Mutating a nanobody against UPF0122 protein D4A81_06075

The surface our nanobody covers is mostly helical, with a few loop residues, and mixes hydrophobic side chains with polar and charged ones. It belongs to the target, UPF0122 protein D4A81_06075 from Eubacteriales. Every structure and binding outcome here is a computed prediction, and none comes from an assay.

Target sequence: MENNDIEKYINQGILYDFYGKLLTGHQQRIYEDVVFNDLSLSEIAENEGISRQGVSDLIKRCNKSLVSYEEKLGLIKKFDETKSYVKEIQKIVKIYQDTKNEELISKIEELSFKILDV

Starting nanobody: QVQLVESGGGLVQPGGSLRLSCAASGFDISDRNMGWFRQDPGKEREFVAALDWIEDTTAYADSVKGRFTISRDNAKNTLYLQMNNPKPEDTAVYYCARLPSRLRGGRSTVEIYWGQGTQVTVSS

Computed backbone of the complex, before any changes:
């Protein structure tokens, strides 16, 4: 099982990688405790001196902001599209090495132009 | 200790329904991402459904979308998979999983925790 397949469906880490710096320092710390350090809400609540529900509400507000940034900026979408085109080029290059089919060179050029338009 | 115990599998007729349960212990299901996977013998385990704990959003594999529903009961610490209108190709061992918020991407890897599985057989 590839981790990338699961990340299509669970995206907290990728949202934070692209947009986490737009959160406040306090929000970054709390969100990282959940996403990267696997702390429970109860552990975070104890550390922050607030209720478990308070931690949950804060994390949900942070996540809503991160989602809103992606809706407006689309950087993850552009990254995924670029990655998809690059993977397709890699497959075509491998086939070209086996077949020497000159039509594959044109397909590679077409894909490179699609990457520039992302 | 993290444990996931699936139950509710068995034989079901096409067009019928079956509900799988996953009792979790050692952690609070309400603050973890959870999922269902399935596996035929000799094949790789494939994704079926996931539930995001932050937004309570759900995701489904295209092959089950519209027929299966993932849900949870936080008070019982239990994850569910409602299987409506199952087809013979849905026959598999179904696994409950605790999913990390981040699997990989240039930072530390967090483990997926798996249950032992429950067999679902859809008669042909």
């Amino acid at each position: 099982m590839e981790n990338n397949d699961i990340e299509k469906y669970i995206n907290q880490g990728i949202l934070y990688d692209f947009y986490g710096k737009l959160l406040t320092g306090h929000q970054q710390r709390i969100y990282e405790d959940v996403v990267f350090n696997d702390l429970s809400l109860s552990e975070i609540a104890e550390n922050e001196g607030i209720s478990r529900q308070g931690v949950s509400d804060l994390i949900k507000r942070c996540n809503k902001s991160l989602v809103s940034y992606e809706e407006k900026l689309g950087l993850i979408k552009k990254f995924d599209e670029t990655k998809s085109y690059v993977k397709e080029i890699q497959k075509i290059v491998k086939i070209y090495q086996d077949t020497k089919n000159e039509e594959l060179i044109s397909k590679i050029e077409e894909l490179s132009f699609k990457i520039l338009d992302v | 200790q993290v444990q996931l115990v699936e139950s509710g599998g068995g034989l079901v007729q096409p067009g019928g329904s079956l509900r799988l349960s996953c009792a979790a212990s050692g952690f609070d299901i309400s603050d973890r991402n959870m999922g269902w996977f399935r596996q035929d013998p000799g094949k790789e385990r494939e994704f079926v459904a996931a539930l995001d704990w932050i937004e309570d959003t759900t995701a489904y594999a295209d092959s089950v979308k519209g027929r299966f529903t993932i849900s949870r009961d936080n008070a019982k610490n239990t994850l569910y998979l409602q299987m409506n209108n199952p087809k013979p190709e849905d026959t598999a061992v179904y696994y409950c999983a605790r999913l990390p918020s981040r699997l990989r991407g240039g930072r530390s890897t967090v483990e997926i925790y798996w249950g032992q599985g429950t067999q679902v057989t859809v008669s042909s």

Residues are numbered sequentially along each chain, without an antibody numbering scheme. Each trial mutates the incumbent, the best binder so far, and is compared with it.

Trial 1. Is binding predicted to be impaired by Arg102Leu in CDR3? Result: Yes, severely. Arginine forms a salt bridge with target Asp17, hydrogen-bonds to the Gly13 backbone and lies against Gly13 and Phe36. Leucine cannot supply the polar interactions, which may be why the variant has no reliable docking position.

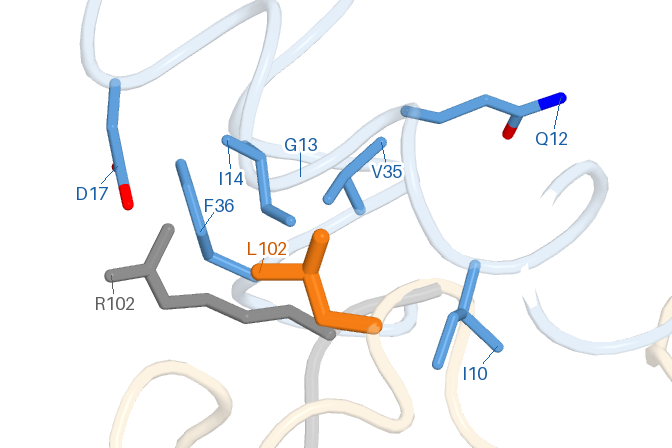
Arg102Leu near target Gly13, Asp17 and Phe36, with the old side chain gray, the new one orange and target residues blue. The close-ups each come from a single predicted structure, whose polar contacts are dashed; the discussion ignores those that don't recur across predictions.

Trial 2. Is Arg32Lys in CDR1 likely to strengthen binding? Result: Yes, likely, and it joins the incumbent. Lysine keeps the salt bridge to target Asp38 but gives up arginine's hydrogen bond to that residue's backbone. Binder Ser101 gains a hydrogen bond to the target's Val35 backbone and meets Phe36, which binder Arg107 leaves. Perhaps a slimmer positive side chain lets the loops settle better.

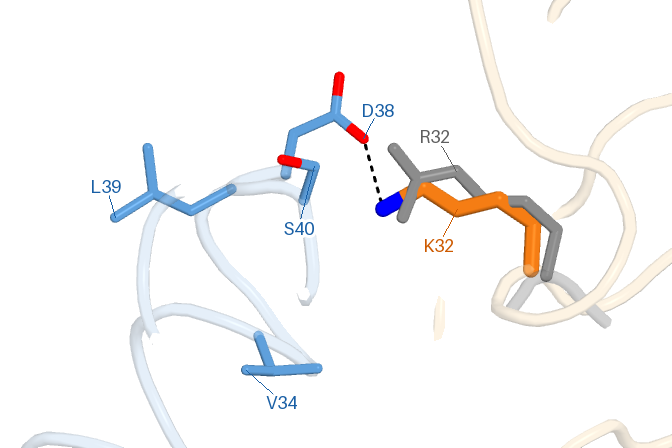
Arg32Lys beside target Val34, Asp38, Leu39 and Ser40.

Trial 3. What is the expected effect of Asp28Asn in CDR1? Result: It is expected to enhance binding, and is carried forward. Neutral asparagine loses aspartate's salt bridge and only grazes target Arg52, while binder Ser30 loses its hydrogen bond to that arginine. At the target's Gly13 backbone, a hydrogen bond from binder Arg102 replaces one from Ser101. These contacts do not explain the gain.

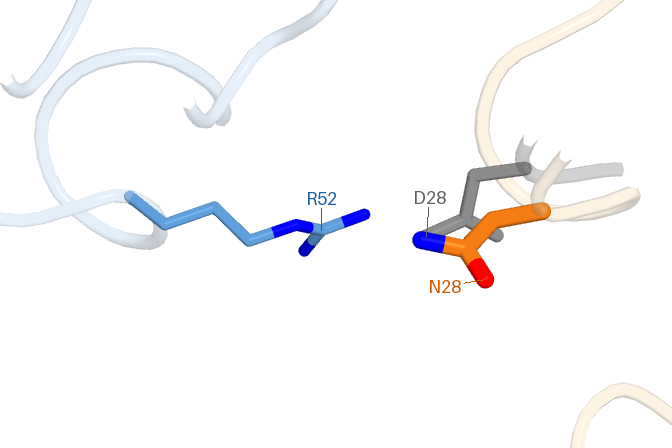
Asp28Asn beside target Arg52.

Trial 4. Is modelled binding impaired by Arg107Tyr in CDR3? Result: Yes, greatly. Arginine only brushes target Asp33 and Asn37, and tyrosine finds no lasting partner. The binder shifts, parting its Ser101 from target Phe36 and its Arg102 from the Gly13 backbone, so the harm may be indirect.

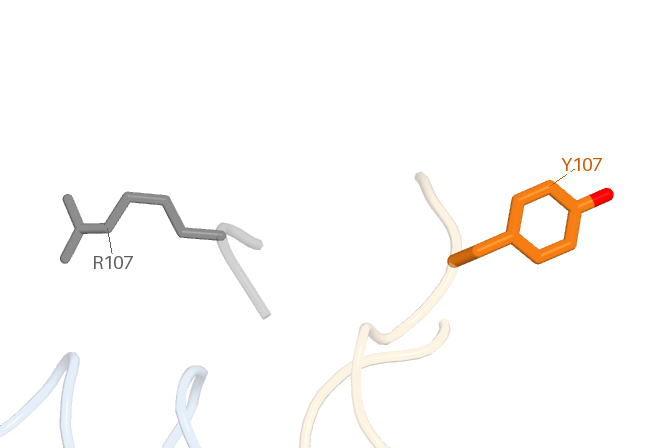
Arg107Tyr, with the old binder laid onto the new pose and no target residue near enough to draw.

Trial 5. Is Arg104Gly in CDR3 likely to strengthen binding? Result: No, it probably weakens it greatly. Arginine has only a marginal contact with target Asn3, and glycine has no stable one. Binder Leu99 replaces Asn33 against target Ile10, and Ser101 leaves target Phe36. Glycine may loosen the loop, though the contacts hardly account for so large a loss.

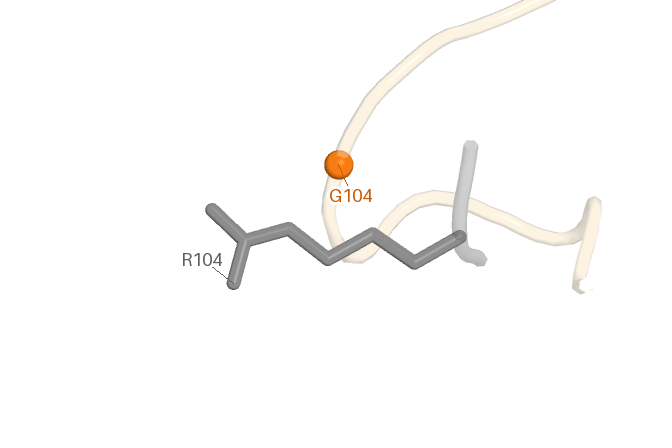
Arg104Gly, with the old binder laid onto the new pose and no target residue in drawing range.

Trial 6. What should we expect from combining Asn28Gln and Asn33Phe in CDR1 with Arg107Gln in CDR3? Result: Binding is expected to diminish sharply. No dependable complex emerges. Binder residues 28 and 107 are peripheral, whereas Asn33 rests on target Ile10 and hydrogen-bonds to Gln12. Phenylalanine cannot make that bond, so it is a suspect, but this trial cannot assign blame.

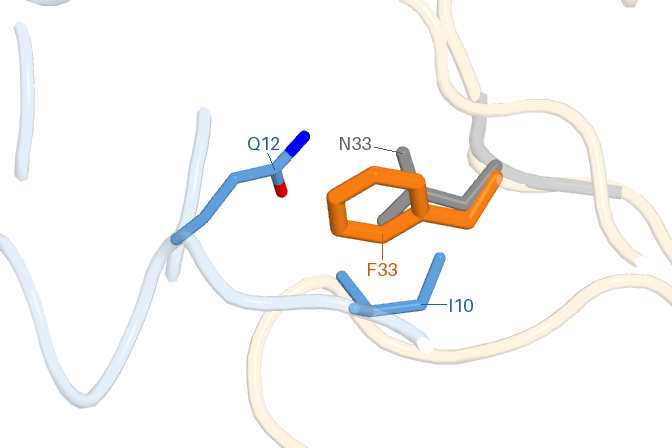
Asn33Phe near target Ile10 and Gln12, with the variant laid onto the earlier pose.

Trial 7. Is binding predicted to suffer from Ser101Thr in CDR3? Result: Yes, heavily. Serine sits against target Gln12 and Phe36, hydrogen-bonding to Gln12 and the Val35 backbone. Threonine merely leans on Val35, and the binder moves. It still has a hydroxyl, so the added methyl group is presumably too much for this space.

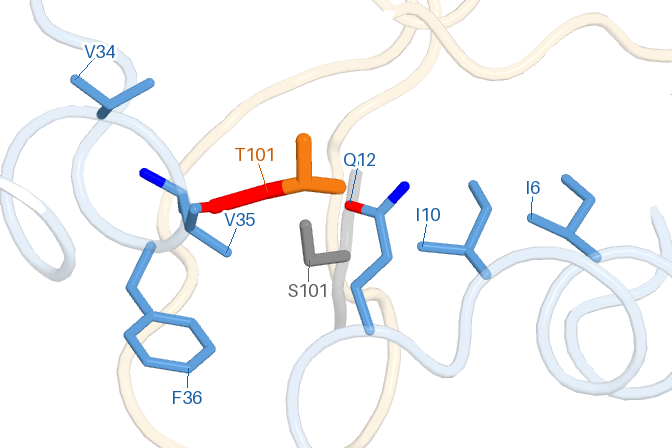
Ser101Thr among target Gln12, Val35 and Phe36.

Trial 8. Is Ile54Leu in CDR2, together with Arg98Tyr and Ser101Asn in CDR3, likely to strengthen binding? Result: No, it probably weakens it drastically. The variant cannot be placed with confidence. The mutations reshape a side chain nestled among target Gln12, Ile59, Lys60 and Asn63, remove the charge that pairs with Asp38, and enlarge the serine beside Phe36. Any of these could be responsible.

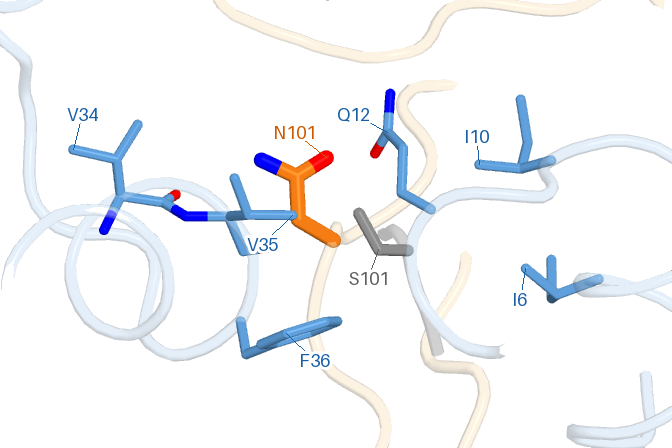
Ser101Asn near target Gln12, Val35 and Phe36, with the variant laid onto the earlier pose.

Trial 9. What is the expected effect of Ser101Glu? Result: It is expected to diminish binding greatly. With a long, charged side chain replacing the serine that bonds to target Gln12 and Val35, no credible pose is found. As with threonine, the inference is that room is scarce.

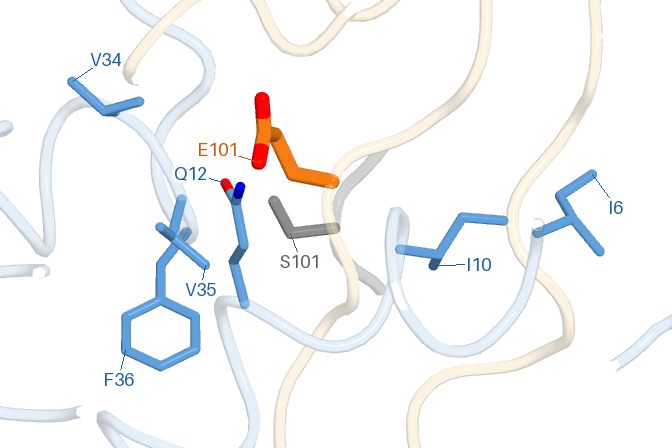
Ser101Glu among target Gln12, Val35 and Phe36.

Trial 10. Is predicted binding impaired by Asn28Val? Result: Yes, impaired. Valine presses against target Arg52, which asparagine only skims, but the binder shifts and its Ser101 leaves target Phe36. As with aspartate, closer contact with Arg52 from this position brings no overall benefit.

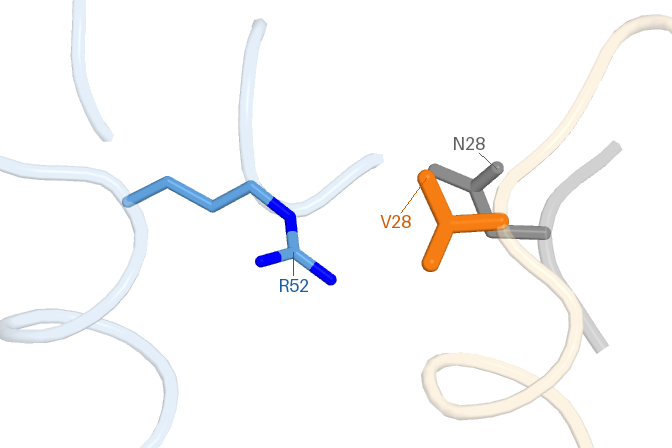
Asn28Val beside target Arg52.

Trial 11. Is Ala59Met in CDR2 likely to strengthen binding? Result: No, it probably weakens it greatly. Alanine's methyl group rests on target Tyr9. Methionine is also hydrophobic but much longer, and the lack of a trustworthy pose suggests that it does not fit.

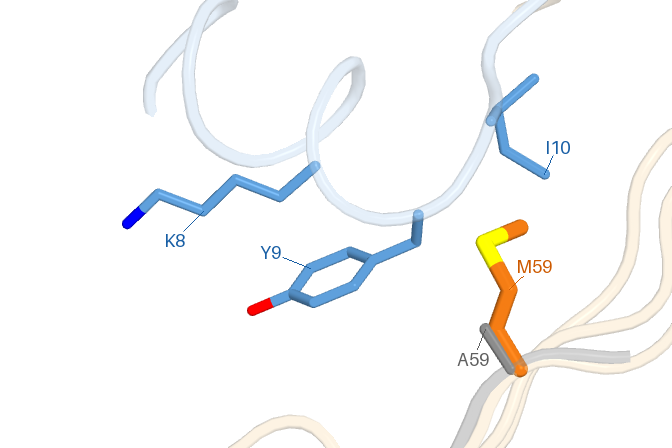
Ala59Met near target Lys8, Tyr9 and Ile10, with the variant laid onto the earlier pose.

Trial 12. What do we expect of Ile54Tyr? Result: Binding is expected to fall steeply. Isoleucine fits against target Gln12, Ile59, Lys60 and Asn63, whereas the tyrosine variant has no convincing placement. A broad aromatic ring is plausibly the wrong shape for this hollow.

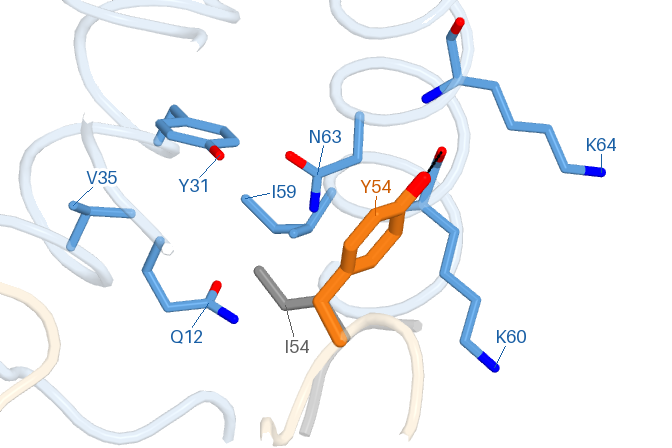
Ile54Tyr among target Gln12, Ile59, Lys60 and Asn63.

Trial 13. Is modelled binding impaired by Leu103Phe in CDR3? Result: Yes, it is weaker. Leucine lies on target Glu2, Asn3 and Ile6, and its backbone hydrogen-bonds to Asn3. Phenylalanine trades Glu2 for Glu7 and loses that bond. The larger ring may displace the loop, since the binder shifts, Ser101 releases target Val35 and Phe36, and Arg102 loses its bond to target Gly13.

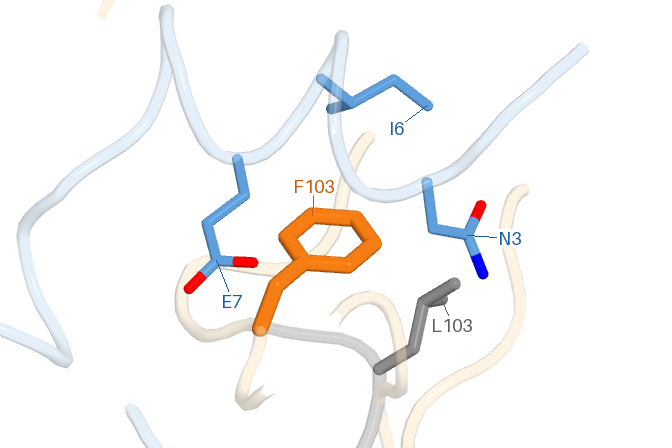
Leu103Phe near target Asn3, Ile6 and Glu7, with the old binder laid onto the new pose.

Trial 14. Is Arg107Met likely to strengthen binding? Result: No, it probably weakens it. Arginine's faint contacts with target Asp33 and Asn37 give way to equally faint ones with Phe36 and Asn37. The contacts explain little, though lost attraction to Asp33 could contribute, both here and with tyrosine.

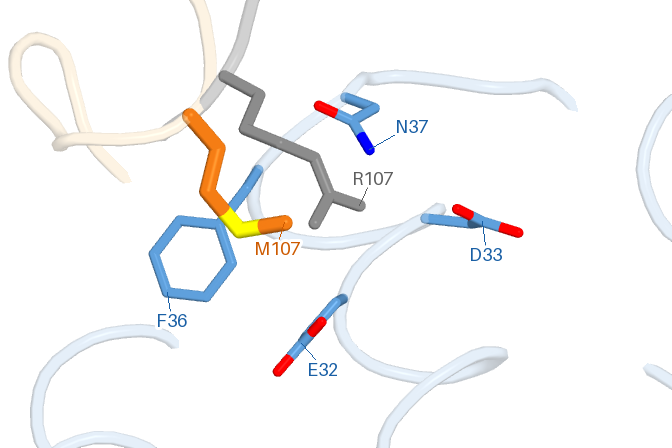
Arg107Met near target Asp33, Phe36 and Asn37.

Trial 15. What is the expected effect of the reversion Lys32Arg? Result: It is expected to diminish binding greatly. Arginine keeps the salt bridge to target Asp38, lies against that residue and adds hydrogen bonds to the Asp38 and Leu39 backbones. The richer contacts leave the loss unexplained, but the predictions prefer lysine with either aspartate or asparagine at binder position 28.

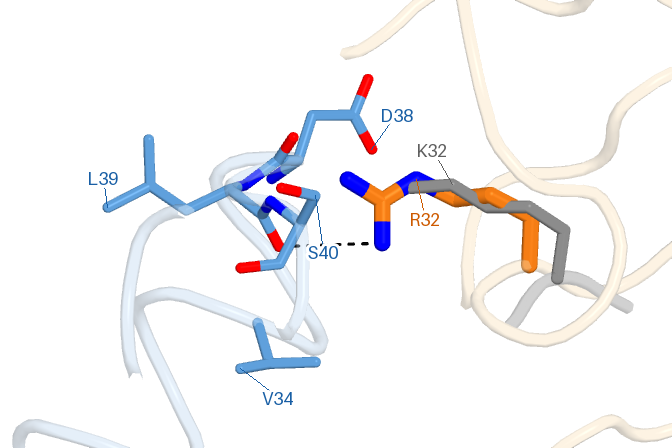
Lys32Arg beside target Asp38 and Leu39.

Trial 16. Is binding predicted to be impaired by Pro100Leu, Arg104Gly and Arg107Tyr together in CDR3? Result: Not at all; the prediction improves, and this becomes the incumbent. Proline only grazes target Ile6 and Ile10, whereas leucine lies against Asp38. Gly104 has no stable partner, and Tyr107 leaves target Asp33 and Asn37 to brush Asp17 and Phe79. As the binder shifts, its Asp56 gains a salt bridge to target Lys60, Phe47 meets Ile6 and Ser30 bonds to Arg52, while Ser101 and Arg102 lose their earlier hydrogen bonds.

Arg104Gly and Arg107Tyr are each predicted to be very harmful alone, so context matters. Removing the rigid proline may let the loop rearrange, but Pro100Leu is never tried alone, and the credit belongs to the combination.

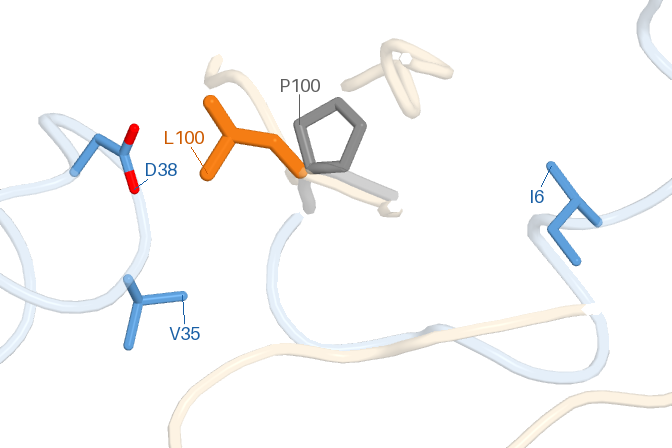
Pro100Leu near target Ile6, Val35 and Asp38.

The best design overall carries Asp28Asn, Arg32Lys, Pro100Leu, Arg104Gly and Arg107Tyr. It has a confidently modelled interface and is predicted to bind far better than the starting nanobody.

Final sequence: QVQLVESGGGLVQPGGSLRLSCAASGFNISDKNMGWFRQDPGKEREFVAALDWIEDTTAYADSVKGRFTISRDNAKNTLYLQMNNPKPEDTAVYYCARLLSRLGGGYSTVEIYWGQGTQVTVSS

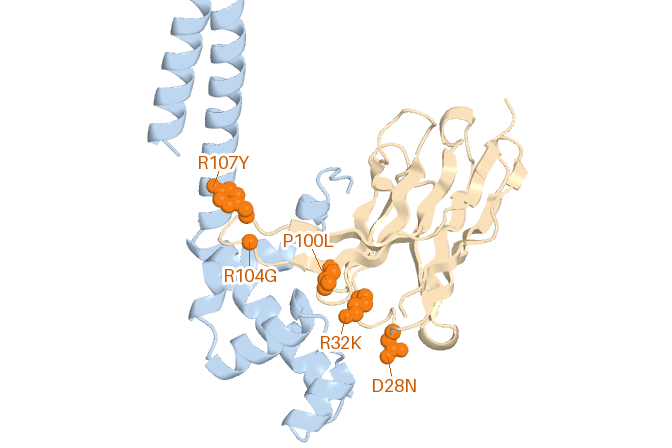
The final complex, with the target pale blue, the binder pale orange and side chains that differ from the start as orange spheres.

What, then, does this target want? The predictions favor hydrophobic cover for its Ile6, Tyr9 and Ile10, shared among binder Phe37, Phe47, Ala59, Leu99 and Val110. Binder Trp53 and Ile54 cover the patch around target Ile59, and Leu103 ends up on Tyr16 and Phe36. Binder Asn33 and Asp52 hydrogen-bond to target Gln12. Charges are matched, with binder Lys32 and Arg98 facing Asp38, Asp31 facing Arg52, and Asp56 facing Lys60. Several of these binder positions are never mutated alone, so their roles rest on the models.

The predictions also favor asparagine at binder position 28, lysine over arginine at 32, serine at 101 and arginine at 102. They argue against extra bulk at 54, 59, 101 and 103, and against replacing the arginine at 104 or 107 in isolation. Those replacements are favored only as a set with Leu100.